# Designing a minibinder for ribosomal protein uL4

The target is large ribosomal subunit protein uL4 from Caulobacter vibrioides.

Target sequence: MKLDVIKLDGGKAGSVDLDDAIFGIDEIRGDILQRVVTWQLAKRRSGNHKIQVRNEVSRTSKKMYKQKGTGGARHGSRRAAQFVGGAKAHGPVVRSHAFDLPKKIRALALRHALSSKAKAGSLVVVDSVALTEAKTAALRATFDKIGLKNALVIAGPEVDANFKLAARNIPNVDVLPNAGLNVYDVLRRQTLVLTKDAVEAISARFAEKEAA

Starting binder sequence: GVDDDVQELLDDIRVGIFLMRLNPGSKKLAEDMLNFYKDFAEEFKNSPDKIKVVLKEMKKLMKITKKHGSPMFEKMLNILYDELEYILKKAEQ

Co-folded model of the target and the binder:
């Protein structure tokens, strides 16, 4: 499929060809998306609780930040309220132990997630997100102008430092490099934004897997 | 804006809504997501202001979802809503 490329300011910047095997899947498979999302949520909860946390529950500080020291700010804080829900919430999701969901399943699910965004008209390609200054207010105004209120930005293999800093405090916007592209983050945001070099890297990533 | 942990729960609910549209008959998905949301919501039991924000935003999500006509999806959101109201009442006792 072919998609228009815009500048971050809304101007036209040509077009790009998107591989239909990656962005053009017609029948979106909810079963594989479900498997990957539940696996990602299980991993997120497991990381939040730390494997050795059981005997630390009563000492956590309320702030949740840490695993750095017991008396320090990094310990588990928490989080206070004993994390009773958290520690006791090692329920089925945490116990899944699906540590390595097969790479083929993860890759297939990602193609379905990307295709779901393209099919919904919720995929935008920009030529670049490079900024001369890390000004959050200016970037937020730019996003409002082009209608990006809730977006995941895959900002290329390398993310522009000013863009990363400017976007960090914009609500409902996430910025990831290509290496961070994942099913959950694609699905939780309304619009998926890809830079042109992010598109090329995604295509190369899936071409490499096909050759294997 | 809303707090980061409130936004995270709302995002998890939005993803669950999308998955339920694709898998409307999946009881396993509905149960897994509902249990996940309940466990996450327990982290708010001493934060009634956060629960109030979640309830307000859930009303908006529930209005949107009624247009889809998925009974299991509506049932899941109603159960979660009632659970959050119960937690709020306990937090404000």
């Amino acid at each position: 499929m072919k998609l228009d490329v815009i500048k971050l300011d809304g101007g036209k910047a040509g077009s790009v060809d998107l591989d239909d095997a990656i962005f053009g899947i017609d029948e979106i498979r909810g079963d594989i998306l479900q498997r990957v999302v539940t696996w990602q949520l299980a991993k997120r909860r497991s990381g939040n609780h730390k494997i050795q946390v059981r005997n630390e529950v009563s000492r956590t500080s309320k702030k949740m930040y840490k695993q750095k020291g017991t008396g320090g700010a990094r310990h588990g804080s928490r989080r206070a309220a004993q994390f009773v829900g958290g520690a006791k919430a090692h329920g089925p999701v945490v116990r899944s132990h699906a540590f390595d969901l097969p790479k083929k399943i993860r890759a297939l699910a990602l193609r379905h997630a990307l295709s779901s965004k393209a099919k919904a008209g919720s995929l935008v390609v920009v030529d670049s997100v490079a900024l001369t200054e890390a000004k959050t207010a200016a970037l937020r105004a730019t996003f409002d102008k082009i209608g990006l209120k809730n977006a995941l930005v895959i900002a290329g293999p390398e993310v522009d430092a000013n863009f990363k800093l400017a976007a960090r405090n914009i609500p409902n916007v996430d910025v990831l490099p290509n290496a961070g592209l994942n099913v959950y983050d694609v699905l939780r945001r309304q619009t998926l934004v890809l830079t042109k070099d992010a598109v090329e890297a995604i295509s190369a990533r899936f071409a490499e897997k096909e050759a294997a | 804006g809303v707090d980061d942990d409130v936004q995270e729960l709302l995002d998890d609910i939005r993803v669950g809504i999308f998955l339920m549209r694709l898998n409307p008959g999946s009881k396993k998905l509905a149960e897994d997501m509902l249990n996940f949301y309940k466990d996450f919501a327990e982290e708010f039991k001493n934060s009634p202001d956060k629960i109030k924000v979640v309830l307000k935003e859930m009303k908006k999500l529930m209005k949107i979802t009624k247009k889809h006509g998925s009974p299991m999806f509506e049932k899941m959101l109603n159960i979660l809503y009632d659970e959050l109201e119960y937690i709020l009442k306990k937090a404000e006792q």

Every structure and outcome here is a computed prediction, with no binding measurement behind it.

1. The first candidate carries K75→E and E83→M in binder helix 4, where neither original residue keeps contact with the target. The predicted effect is slightly positive, and this becomes the parent sequence. The new side chains also stay off the interface, but binder F36 gains a contact with target T38, so the benefit is probably indirect.

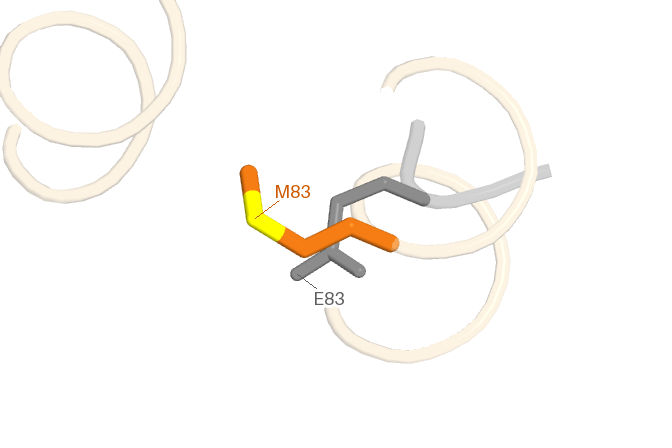
Binder E83→M has no target residue near enough to draw; close-ups show old side chains in gray, new ones in orange and target residues in blue. These views use one predicted model apiece and draw its polar contacts as dashes; only those that persist from model to model count as bonds in the text.

2. F36→Q replaces a helix 2 ring that rests against target T38 and L41. Predicted affinity decreases, and the parent sequence stays. In a shifted pose, the glutamine hydrogen-bonds to the backbone of target T38 and meets L41 and R54. A polar amide is likely a poorer cover for the hydrophobic L41.

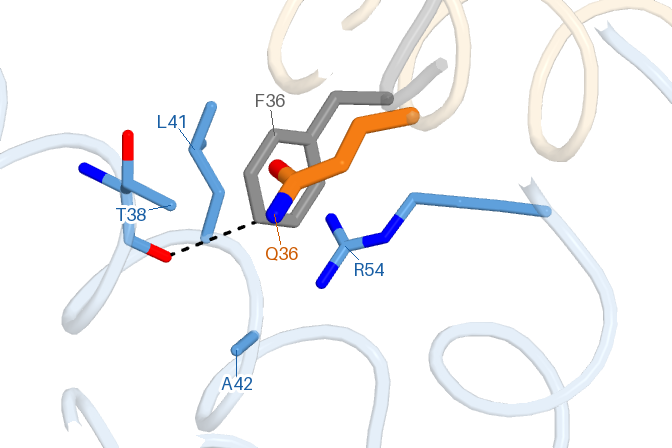
Binder F36→Q is shown with target T38, L41, A42 and R54.

3. D12→M, K28→Y and D32→Y come together. Binder D12 forms a salt bridge with target R44 and a hydrogen bond with Y184; binder K28 grazes target Q34, to which binder D32 hydrogen-bonds. The set is computed to be unfavorable and is dropped. The methionine lies against target L41, both tyrosines reach target H97, and binder Y32 also engages target T38. These gains apparently do not repay the lost polar pairings.

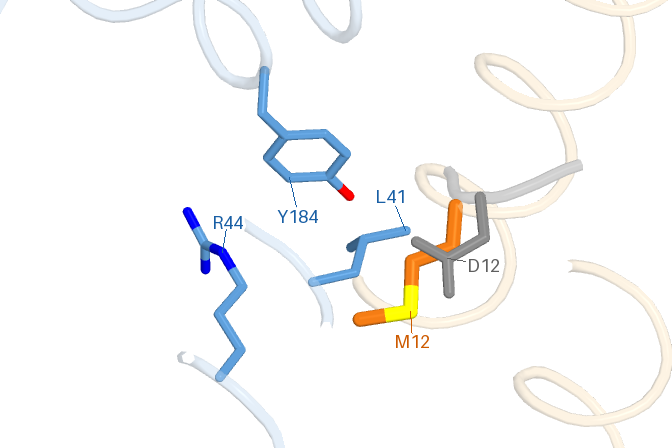
Binder D12→M appears beside target L41, R44 and Y184.

4. L22→V shortens a helix 1 residue lying against target I28 and G30, while F40→L alters a helix 2 residue that skims target R44. The candidate ranks far worse. The binder shifts, and the valine retains only G30. Shorter reach may matter, though the mutations cannot be separated.

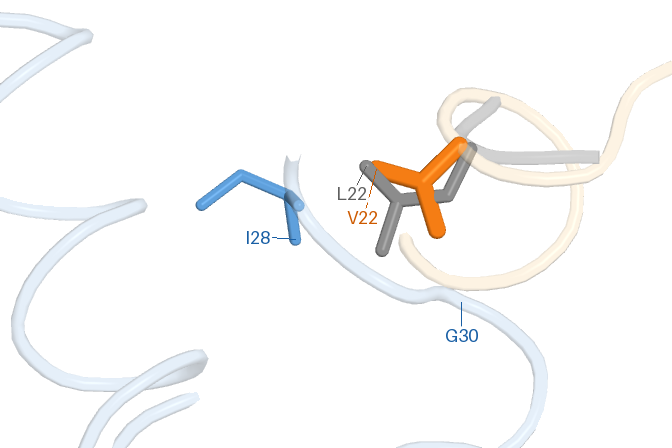
Binder L22→V is drawn with target I28 and G30.

5. K27→E reverses a helix 2 charge that has no stable target partner. The predicted effect is negative. The glutamate pairs with target K62 in a shifted pose, and binder A30 and E31 reach target Y65 and S58, respectively. These added contacts do not explain the decline.

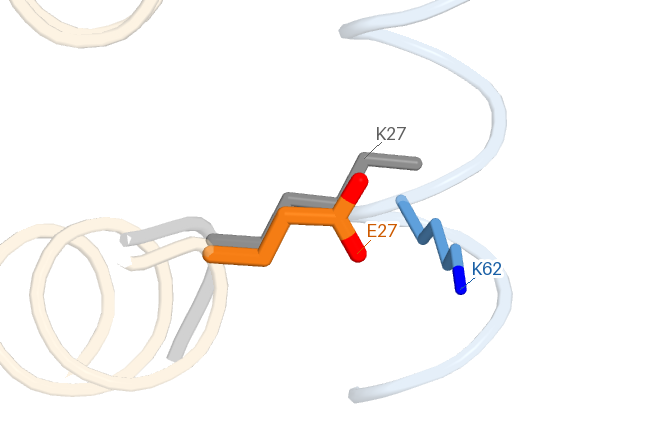
Binder K27→E is shown with target K62.

6. L29→H changes a helix 2 leucine that leans on target Q34. It is predicted to be about neutral and is not kept. The pose shifts, but the histidine preserves the contact and adds a hydrogen bond to Q34. That polar neighbor seems to tolerate either side chain.

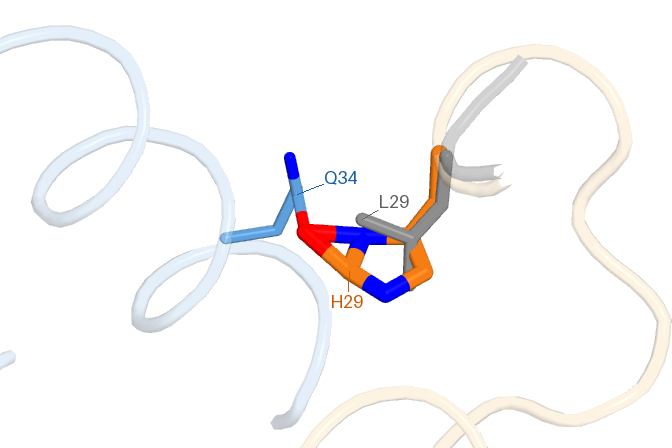
Binder L29→H appears next to target Q34.

7. This candidate combines F18→M, L22→T and E43→V. Binder F18 contacts target L187, binder L22 contacts target I28 and G30, and binder E43 has no lasting partner in the parent sequence. Predicted affinity decreases sharply. The pose moves, and the methionine and threonine only brush those target residues. Looser nonpolar packing along helix 1 is a plausible cause, consistent with candidate 4.

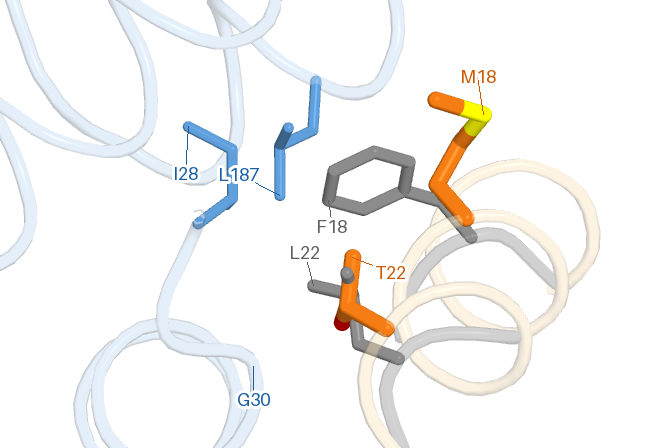
Binder L22→T and F18→M are shown with target I28, G30 and L187.

8. D12→M is joined by L19→W and F40→L. Binder L19, in helix 1, nestles against target L33, Q34 and V37; the aspartate holds target R44 and Y184, and the phenylalanine skims R44. The combination is predicted to be strongly deleterious. All three replacements find packing partners, with the tryptophan adding target L187. However, the pose shifts, binder E8 loses target R44, and binder V15 loses target V37. Added bulk and a missing charge may unseat helix 1.

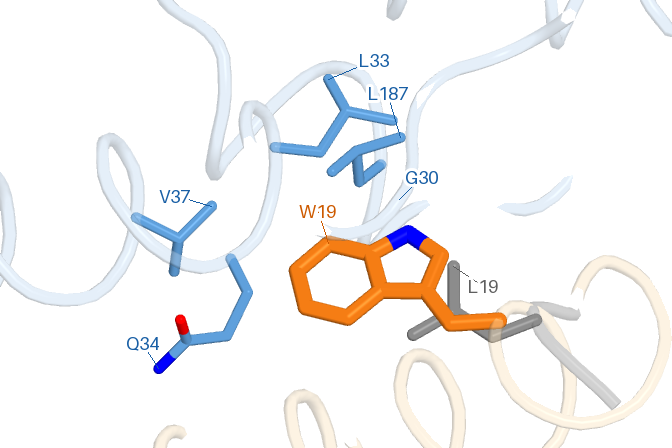
Binder L19→W is drawn among target G30, L33, Q34, V37 and L187.

9. D11→R replaces the helix 1 salt-bridge partner of target R188, and D39→W replaces a helix 2 residue in light contact with target R45. The pair is computed to be highly unfavorable. The binder cannot be placed reliably, so new contacts are unknown. Losing acidic groups beside arginines is a likely cause, perhaps worsened by charge repulsion.

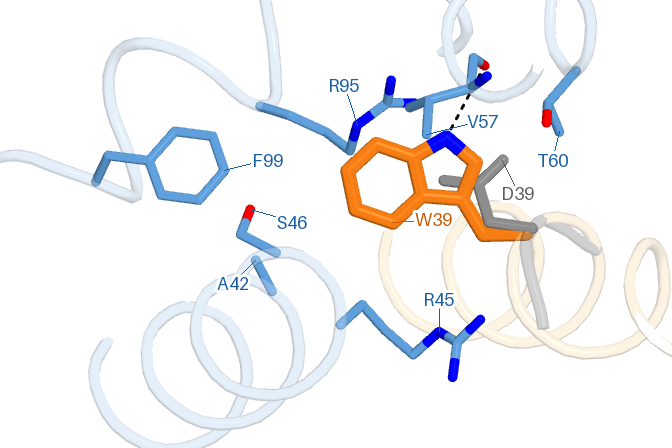
Binder D39→W is shown with target residues including A42, R45 and S46.

10. The mutations are D11→Y, V15→F and D32→H. Binder V15, in helix 1, sits among target V37, Y184, L187 and R188, while the two aspartates engage target R188 and Q34, respectively. The predicted effect is strongly negative, and no dependable binding arrangement emerges. Phenylalanine may overfill the valine's space, but the lost R188 salt bridge could also account for the result.

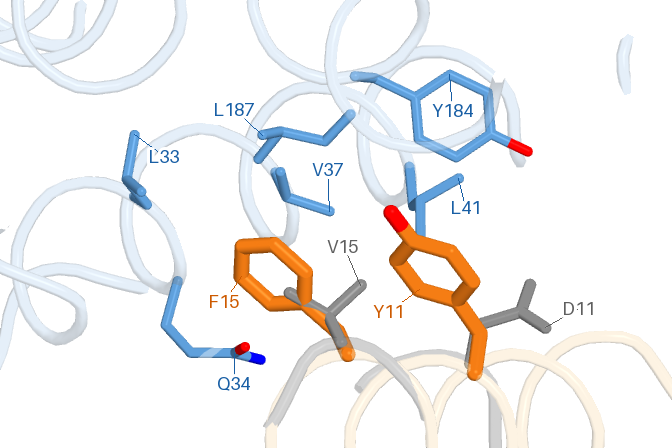
Binder V15→F and D11→Y appear with target residues including V37, Y184 and L187.

11. N78→S changes a helix 4 residue with no persistent target contact. Predicted affinity increases, making this the parent sequence. The serine also stays off the target, but the pose adjusts: binder N23 hydrogen-bonds to the backbone of target D31, and binder S26 to target Q34. The mutation may act through how the binder's helices settle together.

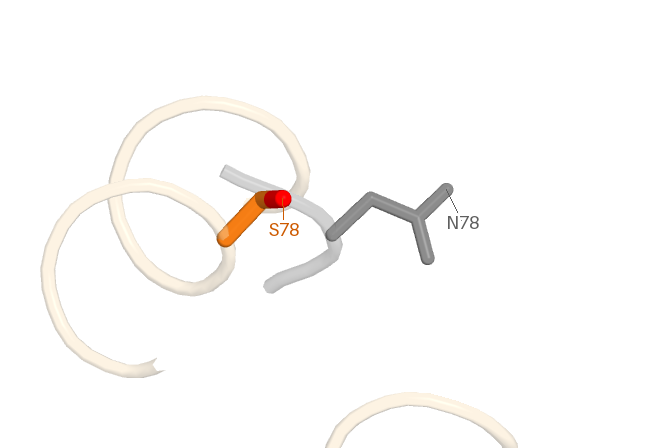
Binder N78→S is shown with no target residue within drawing range.

12. D11→W and E43→N replace, respectively, the partner of target R188 and a helix 2 residue without a regular target contact. The candidate ranks far worse, and its placement is too uncertain to interpret. Arginine, tyrosine and tryptophan at binder position 11 share this outcome, suggesting a need for the small acidic side chain, although none is tested alone.

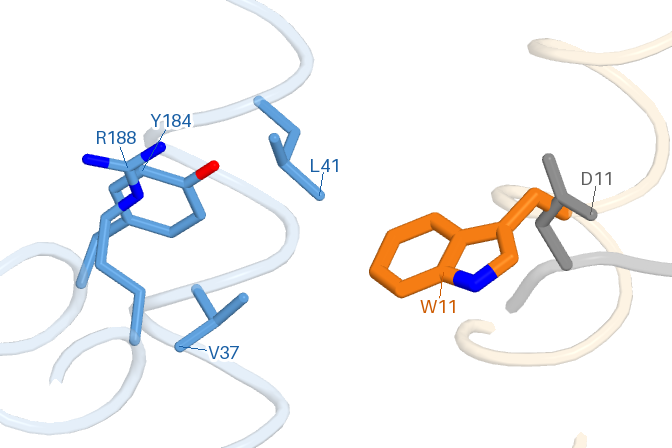
Binder D11→W is drawn with target V37, L41, Y184 and R188.

13. P71→K, L80→F and D82→Y alter helix 4 positions that make no sustained contact with the target. The set is predicted to be beneficial and enters the parent sequence. The replacements remain off the interface, while the pose shifts and binder S26 loses its hydrogen bond to target Q34. The contacts do not explain the gain, and no single mutation can be credited.

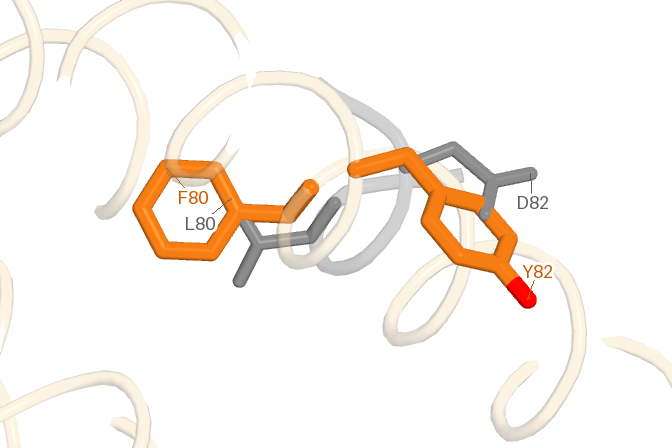
Binder D82→Y and L80→F are shown with no target residue close enough to include.

14. L22→V is paired with S47→T. Binder L22 now rests on target G30 alone, and binder S47 lies in a loop without a stable target partner. The pair is computed to be very unfavorable and is dropped. The valine keeps G30, but the pose shifts: binder M33 and F36 lose target L41, and F36 also loses target A42. Every candidate with a shorter, β-branched residue at position 22 fares far worse, so leucine may help set the binder's orientation.

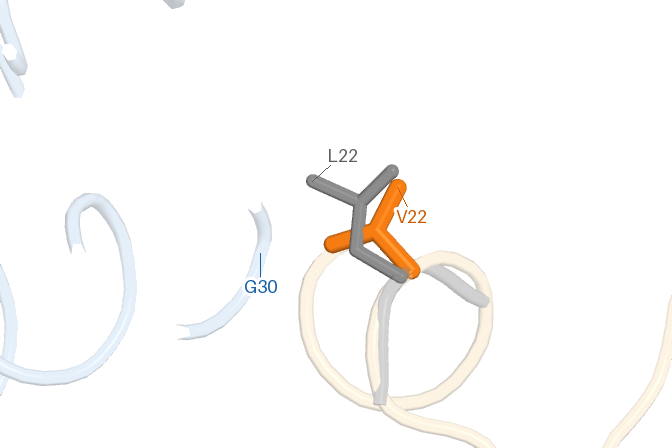
Binder L22→V appears beside target G30.

The best design is candidate 13, which ranks far better than the start in predicted binding. It carries P71→K, K75→E, N78→S, L80→F, D82→Y and E83→M.

Final binder sequence: GVDDDVQELLDDIRVGIFLMRLNPGSKKLAEDMLNFYKDFAEEFKNSPDKIKVVLKEMKKLMKITKKHGSKMFEEMLSIFYYMLEYILKKAEQ

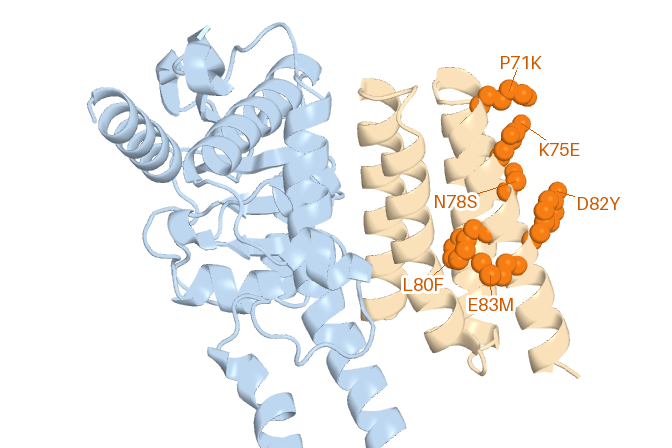
The final complex shows the target in pale blue and the binder in pale orange, with side chains that differ from the start as orange spheres.

Against this target, the predictions favor a helix 1 that combines acidic residues with closely fitted nonpolar ones. Binder E8 and D12 pair with target R44, D12 also bonds to target Y184, and binder D11 pairs with target R188. A compact V15, aromatic F18, and leucines at 19 and 22 on the binder cover target G30, L33, Q34, V37, Y184 and L187. Binder N23 offers an amide to the backbone of target G30 and D31.

In helix 2, the favored design sets nonpolar M33 and F36 against target L41, and acidic D39 against target R45. Binder position 29 accepts leucine or histidine.

The predictions argue against glutamine at binder position 36 and glutamate at 27. With less certainty, because those mutations come in groups, they also disfavor removing the acids at 11 and 12, enlarging 15 or 19, and shortening 22. They favor preserving the contact residues and varying helix 4, where all the retained mutations lie.